The target is a T9SS type A sorting domain-containing protein from a Flavobacteriales bacterium. The site is a face of beta strands and their adjoining loops, where valines and threonines lie among charged side chains. The binder is a nanobody, numbered sequentially along its chain rather than by an antibody scheme. All structures and binding effects here are computed, not measured.

Target sequence: MKRTLPHLLRSVSLLSLLAISAPAFSGSGECKTTANMNVQCSRASALLQIHVGNCKKIGKVVMQITDTQGRVLYREEGKAMTGELVRRLDKGVFPRGTHTLTVVAKDFAITQRFTIE

Starting nanobody: QVQLQESGGGLVQAGGSLRLSCAASGNIGIIIQIGWYRQAPGKERELVAGILAEGITLYADSVKGRFTISRDNAKNTVYLQMNSLKPEDTAVYYCAVDLFNDDSDDISYDYWGQGTQVTVSS

This is the structural model for those sequences.
Amino acid sequence: MKRTLPHLLRSVSLLSLLAISAPAFSGSGECKTTANMNVQCSRASALLQIHVGNCKKIGKVVMQITDTQGRVLYREEGKAMTGELVRRLDKGVFPRGTHTLTVVAKDFAITQRFTIE
Amino acid sequence: QVQLQESGGGLVQAGGSLRLSCAASGNIGIIIQIGWYRQAPGKERELVAGILAEGITLYADSVKGRFTISRDNAKNTVYLQMNSLKPEDTAVYYCAVDLFNDDSDDISYDYWGQGTQVTVSS
């Protein structure tokens, strides 16, 4: 078995491509390989929003959310054909508490804690 | 191909310590997660401790404060220091790694060691 499927979790993933236009880079040239990630977990929204940005195409990517005991609550494998990856997940499928979001691609890895209240 | 070899298991009295090692060989790529799992007879396999990408560590509640996971990237080896061992820690301990794969149709692979027995007597 090449991957663990989170059979106990139903991921109701609504893929919303928010077309945030990337700013035009004027003249400086070099892509830094450092990616960035923003996780928005508003009490006013039923959605957990994840935004990953990279100056190059992201390509193959693994995204997973684990609880504090290391159980994988959400896992997604795919390809991002631009330098942007946006996901909006149903917050209600996750228990309250601290979670860890891990995103791995060829050129970067980002791991970030966040809390569902 | 990746192979994982566990070592350091054995018989120990309650209150004692053991250090498990997991040496990885083969084409090690980018690690999504690496860690230690255990399985007692008749029970489901459970995570004991893990290291996520960028070094964040995770521990099962039952071992927090007693066990420490660490990694030596130069040796492709992960360690589990187990202190204050209890009879309920008795299990087969497995090293496992989840690797990002850029070279084929699959995006990731997971690999498991053969397991090493830890027995804690009272």

In the starting model, the nanobody's CDR1 rests against target Val62, Val104 and Lys106. CDR2 lies over target Thr100 and Thr111 and reaches the loop around Gly70, while CDR3 meets target Lys60, Arg75, Glu77 and Lys106. Each round mutates the template, meaning the best design so far, and is compared with it. Mutated residues always belong to the binder.

Round 1 changes Leu52 to Gly and Asp102 to Ser, and the predicted loss is large. Leu52 in CDR2 lies against target Thr100 and Thr111, while Asp102 in CDR3 forms a salt bridge with target Lys106. The variant has no reliable pose, but removing that packing surface and that charge are both plausible causes.

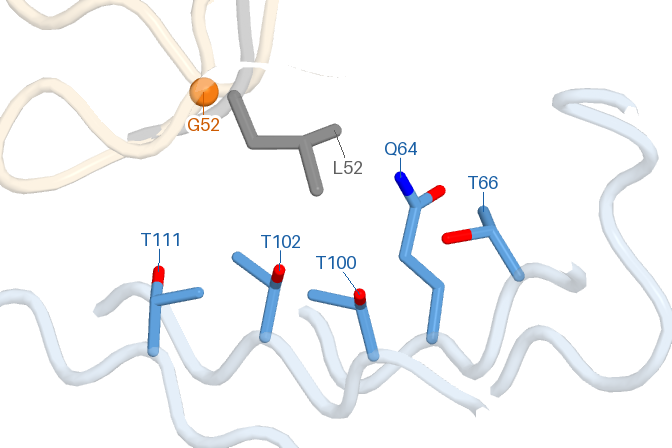
Leu52 to Gly near target Thr100 and Thr111, with the old side chain gray, the new one orange and target residues blue. Dashes in these pictures mark polar contacts in a single prediction; the description keeps to bonds found in a majority of the models.

In round 2, Tyr109 to Phe and Asp110 to Gly, both in CDR3, give a poorer predicted binder. These positions have only marginal contacts: Phe109 grazes target Glu77, and Gly110 gives up a faint touch on the target's N-terminus. Yet the pose shifts, and CDR2 loses contacts with target Gly70, Ile110 and Thr111. Glycine may loosen CDR3, although the local contacts do not establish a cause.

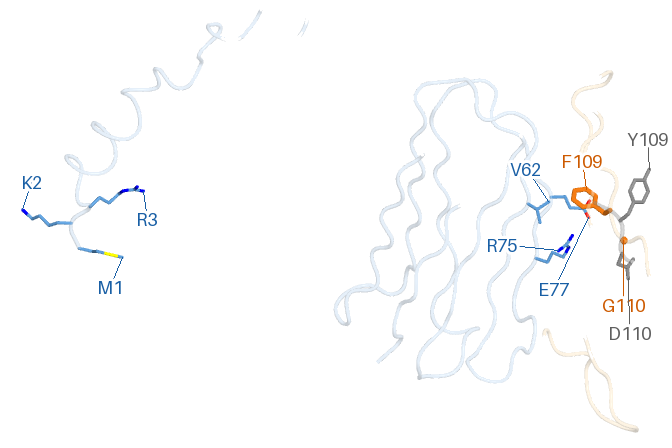
Tyr109 to Phe and Asp110 to Gly, with target Arg75, Glu77 and the N-terminal residues.

Leu58 to Trp and Ile107 to Val, in round 3, are predicted to bind far more weakly. Leu58 in CDR2 sits against target Thr68 and Gly70, and Ile107 in CDR3 against target Lys60, Glu77 and Gly78. With no dependable pose to inspect, crowding by tryptophan and the shorter reach of valine both remain possible explanations.

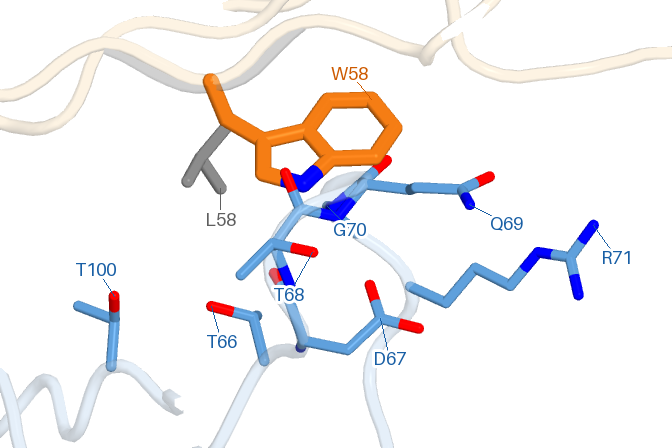
Leu58 to Trp, overlaid on the template's pose beside target Thr68, Gln69 and Gly70.

Round 4 pairs Leu58 to Ile with Asp110 to Asn, and the variant outperforms the template in silico. Ile58 only brushes target Gly70, where leucine had firmer contact, and Asn110 holds no lasting contact, so the contacts do not explain the gain. Both mutations enter the template.

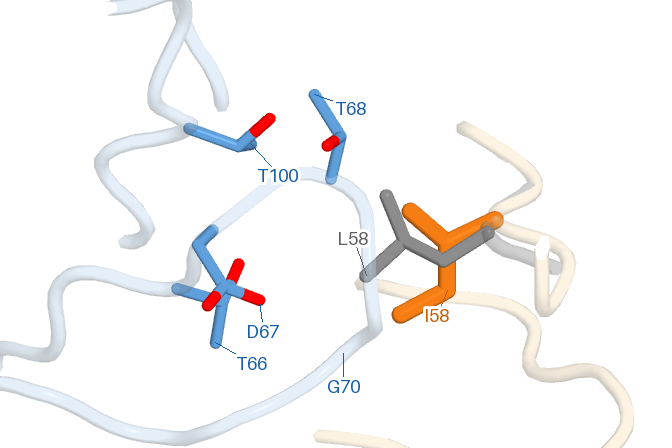
Leu58 to Ile beside target Thr68, Gly70 and Thr100.

Round 5 brings Asp102 to Tyr and Ile107 to Val, which together are expected to hurt badly. Tyr102 still leans on target Lys106 but cannot form the salt bridge. Val107 keeps target Glu77 and picks up Val62, while letting go of Lys60 and Gly78. A new contact between binder framework Leu47 and target Gln69 apparently cannot offset these losses.

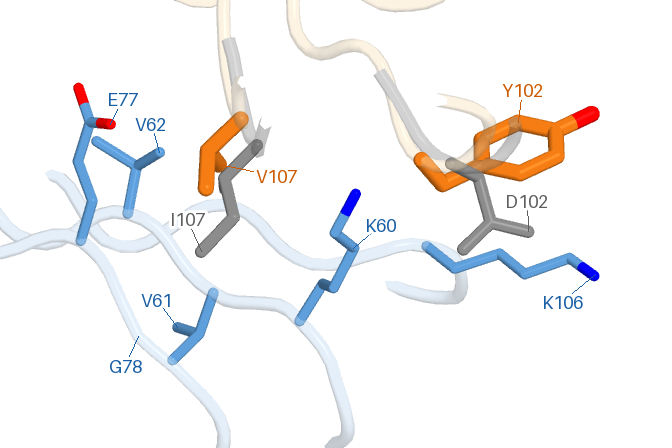
Asp102 to Tyr and Ile107 to Val among target Lys60, Val62, Glu77 and Lys106.

With Phe100 to Leu and Asn110 to Thr, round 6 is predicted to bind more tightly. Phe100 in CDR3 spreads over target residues 60 to 62 and 104 to 106, whereas leucine keeps just Val61 and Ala105. Thr110 stays clear of the target. The pose shifts, costing binder Thr57 its backbone hydrogen bond to target Arg113 and binder Asp102 its packing against Lys106. A smaller side chain may let CDR3 settle differently, but the contacts alone do not account for the result. Both mutations are carried forward.

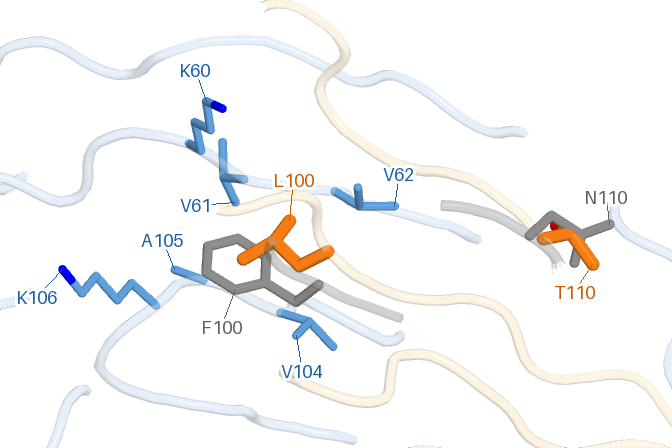
Phe100 to Leu and Asn110 to Thr, with the old binder overlaid on the new pose near target Val61, Val104 and Ala105.

Round 7 takes Ile58 to Lys and Asp103 to Tyr, for a predicted gain. Ile58 contacts only target Gly70, while lysine lies along Gln69 and Gly70 and hydrogen bonds to target Thr100. A long chain with a polar tip seems well suited to covering the loop and reaching a nearby hydroxyl. Tyr103, like the aspartate, only skims target Lys60, so its share is unclear. Elsewhere, binder Asp61 and Ser108 add backbone hydrogen bonds to target Gln69 and Glu77, respectively, while binder Leu100 leaves Val61. This variant becomes the template.

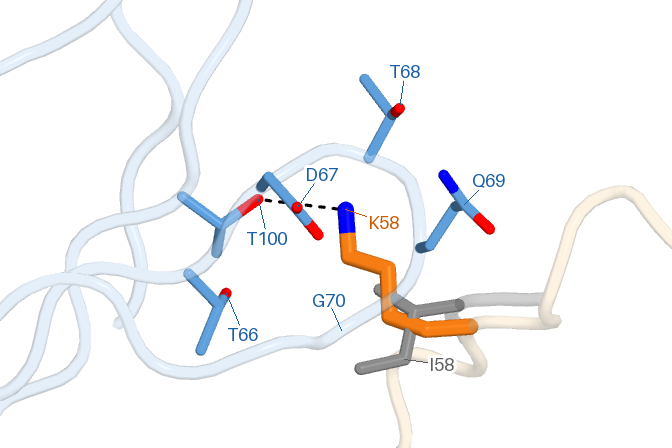
Ile58 to Lys with target Gln69, Gly70 and Thr100.

Ser104 to Thr and Ser108 to Asp make round 8 a much poorer predicted binder, with no credible pose. In the template, Ser104 bonds to target Lys60 through its backbone, and Ser108 hydrogen bonds to target Arg75 and Glu77. Aspartate might suit the arginine but would probably repel the glutamate, and a branched threonine could disturb the loop.

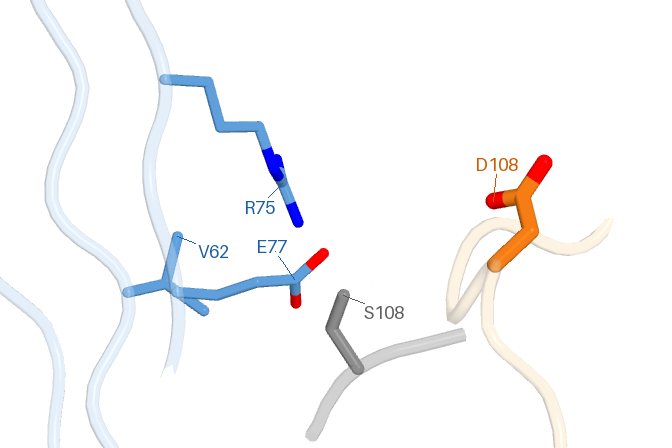
Ser108 to Asp, overlaid on the template's pose near target Arg75 and Glu77.

In round 9, Glu54 to Phe and Ser108 to Thr underperform severely in silico. Glu54 in CDR2 rests on target Ile110 and hydrogen bonds to Thr111, including its backbone, which a phenyl ring cannot do. Threonine keeps a hydroxyl at 108 but adds a methyl that may not fit. No trustworthy pose emerges to separate these effects.

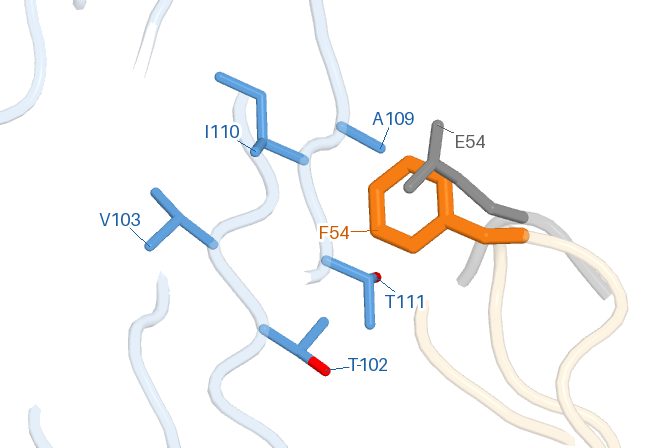
Glu54 to Phe, overlaid on the template's pose beside target Ala109, Ile110 and Thr111.

Round 10 combines Ile32 to Gln with Leu100 to Ala, at a steep predicted loss. Ile32 in CDR1 covers target Val62 and Val104, and Leu100 now nestles against target Lys60, Ala105 and Lys106. The pose becomes uncertain, plausibly because a polar amide suits the valines poorly and alanine is too short to fill leucine's place.

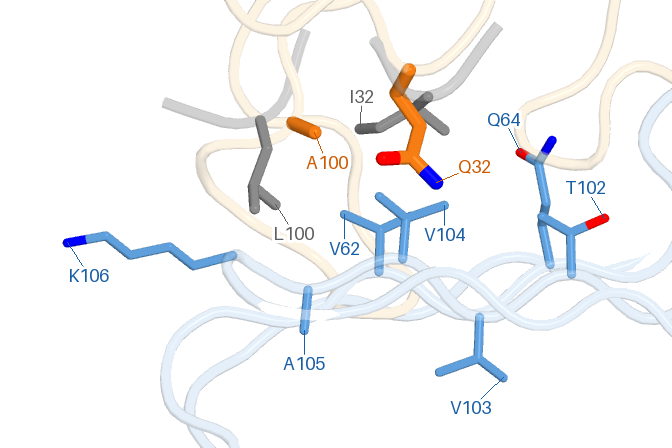
Ile32 to Gln and Leu100 to Ala, overlaid on the template's pose near target Val62, Val104, Ala105 and Lys106.

Ile31 to Pro and Ile107 to Val, in round 11, are predicted to bind much more weakly and yield no settled pose. Ile31 hardly reaches target Val104, though proline could reshape CDR1. Ile107 spans target Lys60 and Glu77 through Lys79. Val107 has now accompanied large predicted losses with three different partners, which casts suspicion on it without isolating it.

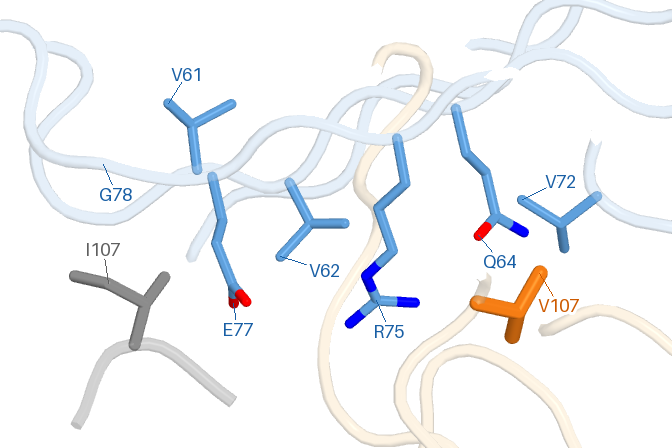
Ile107 to Val, overlaid on the template's pose near target Val62, Glu77 and Gly78.

Round 12 tries Tyr59 to Lys with Ser108 to Gly, a pair expected to hurt considerably. Position 59 in CDR2 only grazes target Thr68 and Gln69 with either residue. Gly108 retains the backbone bond to target Glu77 but loses the side-chain bonds to Arg75 and Glu77. Binder Glu54 also loses a hydrogen bond to target Thr111, and Lys58 trades Gln69 for Thr68. The missing hydroxyl is a likely contributor, and modest new packing elsewhere does not appear to compensate.

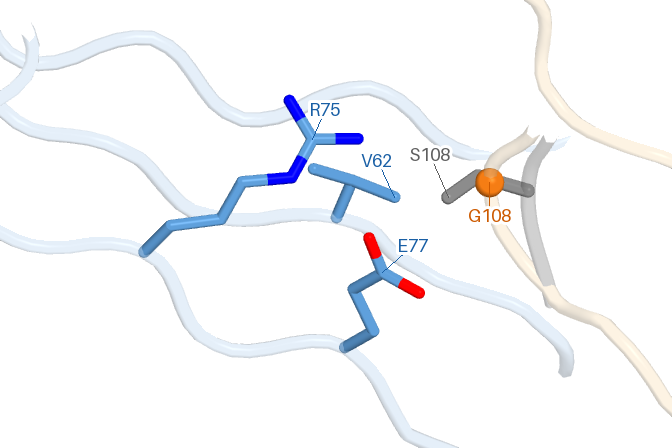
Ser108 to Gly beside target Val62, Arg75 and Glu77.

Round 13 changes Glu54 to Lys and Asn101 to Ser, giving a far poorer predicted binder whose pose is unresolved. Lysine cannot accept hydrogen bonds as glutamate can at target Thr111. Asn101 bonds to target Lys60 through its backbone, which serine could in principle preserve, so the charge reversal is the more obvious suspect.

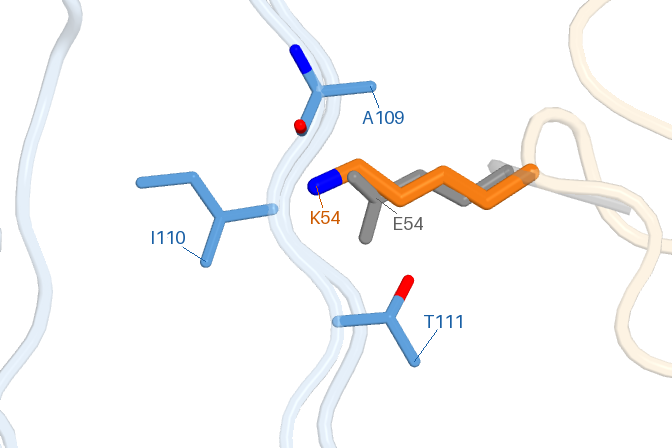
Glu54 to Lys, overlaid on the template's pose near target Ile110 and Thr111.

For Ile32 to Tyr and Lys58 to Ser, in round 14, the predicted loss is large and no pose is convincing. Tyrosine may be too bulky where isoleucine meets target Val62 and Val104. Serine is probably too short to cover target Gln69 and Gly70 while also reaching Thr100, as lysine does.

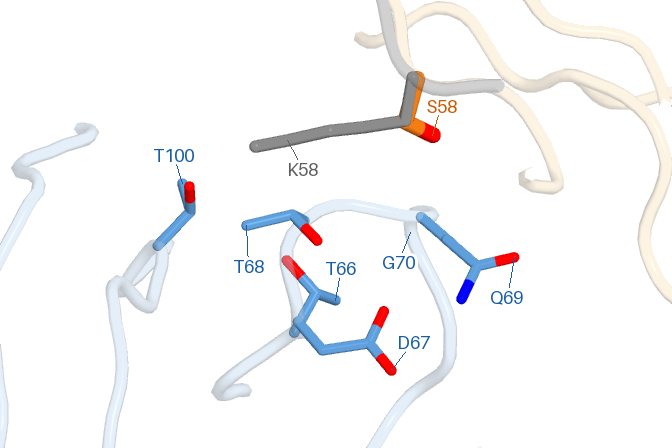
Lys58 to Ser, overlaid on the template's pose near target Gln69, Gly70 and Thr100.

Tyr59 to Asn and Asp102 to Tyr underperform by a wide margin in silico in round 15. Asn59 loses the light touch on target Thr68 and Gln69. Tyr102 contacts target Lys60 and Lys106 and hydrogen bonds to the Lys60 backbone, but the salt bridge is gone. The pose also shifts, breaking binder Glu54's bonds to target Thr111 and Lys58's contact with Gln69. As in round 5, an aromatic ring seems a poor substitute for the charge.

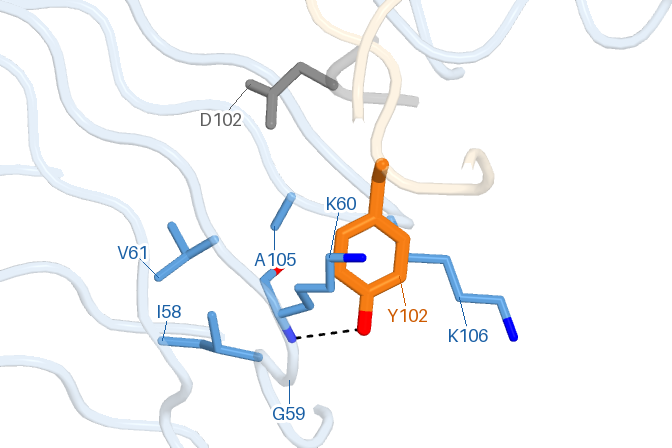
Asp102 to Tyr, with the old binder overlaid on the new pose near target Lys60 and Lys106.

Round 16 swaps isomers, Leu52 to Ile and Ile107 to Leu, and is predicted to bind far more weakly. Both positions keep their partners: target Thr100 for 52, and target Lys60 and Glu77 through Lys79 for 107. However, binder Asp106 and Ser108 lose their backbone hydrogen bonds to target Lys60 and Glu77, respectively, while Glu54 gains packing on Thr111. Because the lost bonds flank position 107, its branching may help set the shape of CDR3.

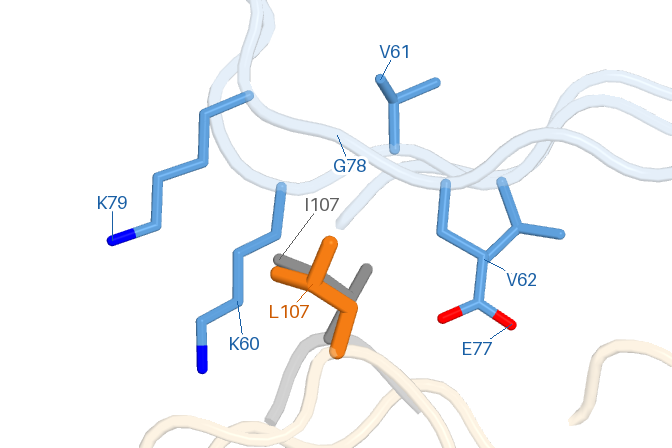
Ile107 to Leu among target Lys60, Glu77, Gly78 and Lys79.

In round 17, Glu54 to Phe and Ile56 to His bring a heavy predicted loss, without a reliable pose. Both original residues engage target Thr111, Glu54 by hydrogen bonding and Ile56 by nonpolar contact. Rigid rings may fit poorly against this strand, and phenylalanine again removes the carboxylate.

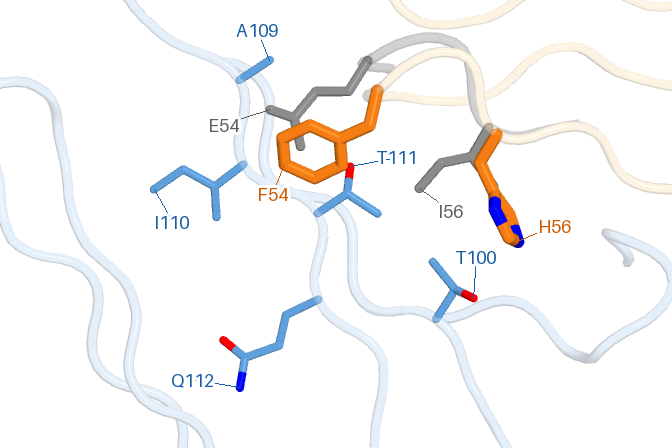
Glu54 to Phe and Ile56 to His, overlaid on the template's pose near target Ile110 and Thr111.

The best design overall is the round 7 template, a far better predicted binder than the start, with a confidently modelled interface. Its net mutations are Leu58 to Lys, Phe100 to Leu, Asp103 to Tyr and Asp110 to Thr.

Final nanobody: QVQLQESGGGLVQAGGSLRLSCAASGNIGIIIQIGWYRQAPGKERELVAGILAEGITKYADSVKGRFTISRDNAKNTVYLQMNSLKPEDTAVYYCAVDLLNDYSDDISYTYWGQGTQVTVSS

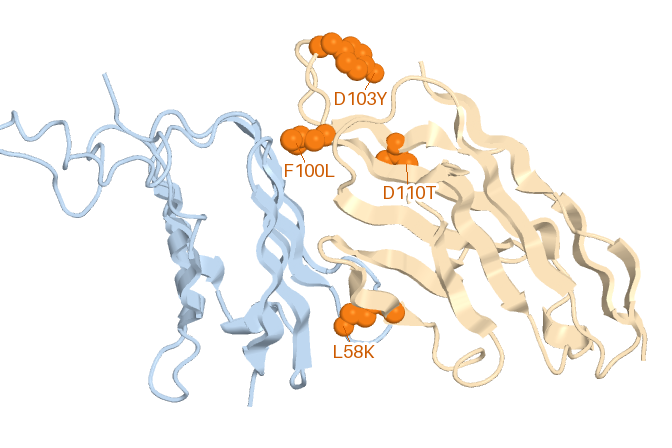
The final complex, with the target pale blue, the binder pale orange and side chains that differ from the start as orange spheres.

Since every round changes two residues, preferences at single positions are inferences. The predictions favor medium aliphatic side chains for packing: binder Ile32 on target Val62 and Val104, Leu52 on Thr100, Ile56 on Thr111, Leu100 near Ala105, and Ile107 between Lys60 and the Glu77 strand.

They also favor well-matched polar partners. These are acids at binder 54 and 102 for target Thr111 and Lys106, a small hydroxyl at binder 108 for Arg75 and Glu77, and lysine at binder 58 to cover the Gly70 loop and reach Thr100. The CDR3 backbone bonds to target Lys60 look worth preserving. So do the untested links from binder Gln33, Asp61 and Asp98 to target Gln64, Gln69 and Arg75, respectively. Binder positions 103 and 110 make little contact and accept some change.

The predictions argue against shrinking the aliphatic contacts too far, removing the acids at binder 54 or 102, or putting rings at 32, 54, 56, 58 or 102. Even conservative replacements call for caution, since every variant that alters binder Ile107 or Ser108 is a much poorer predicted binder.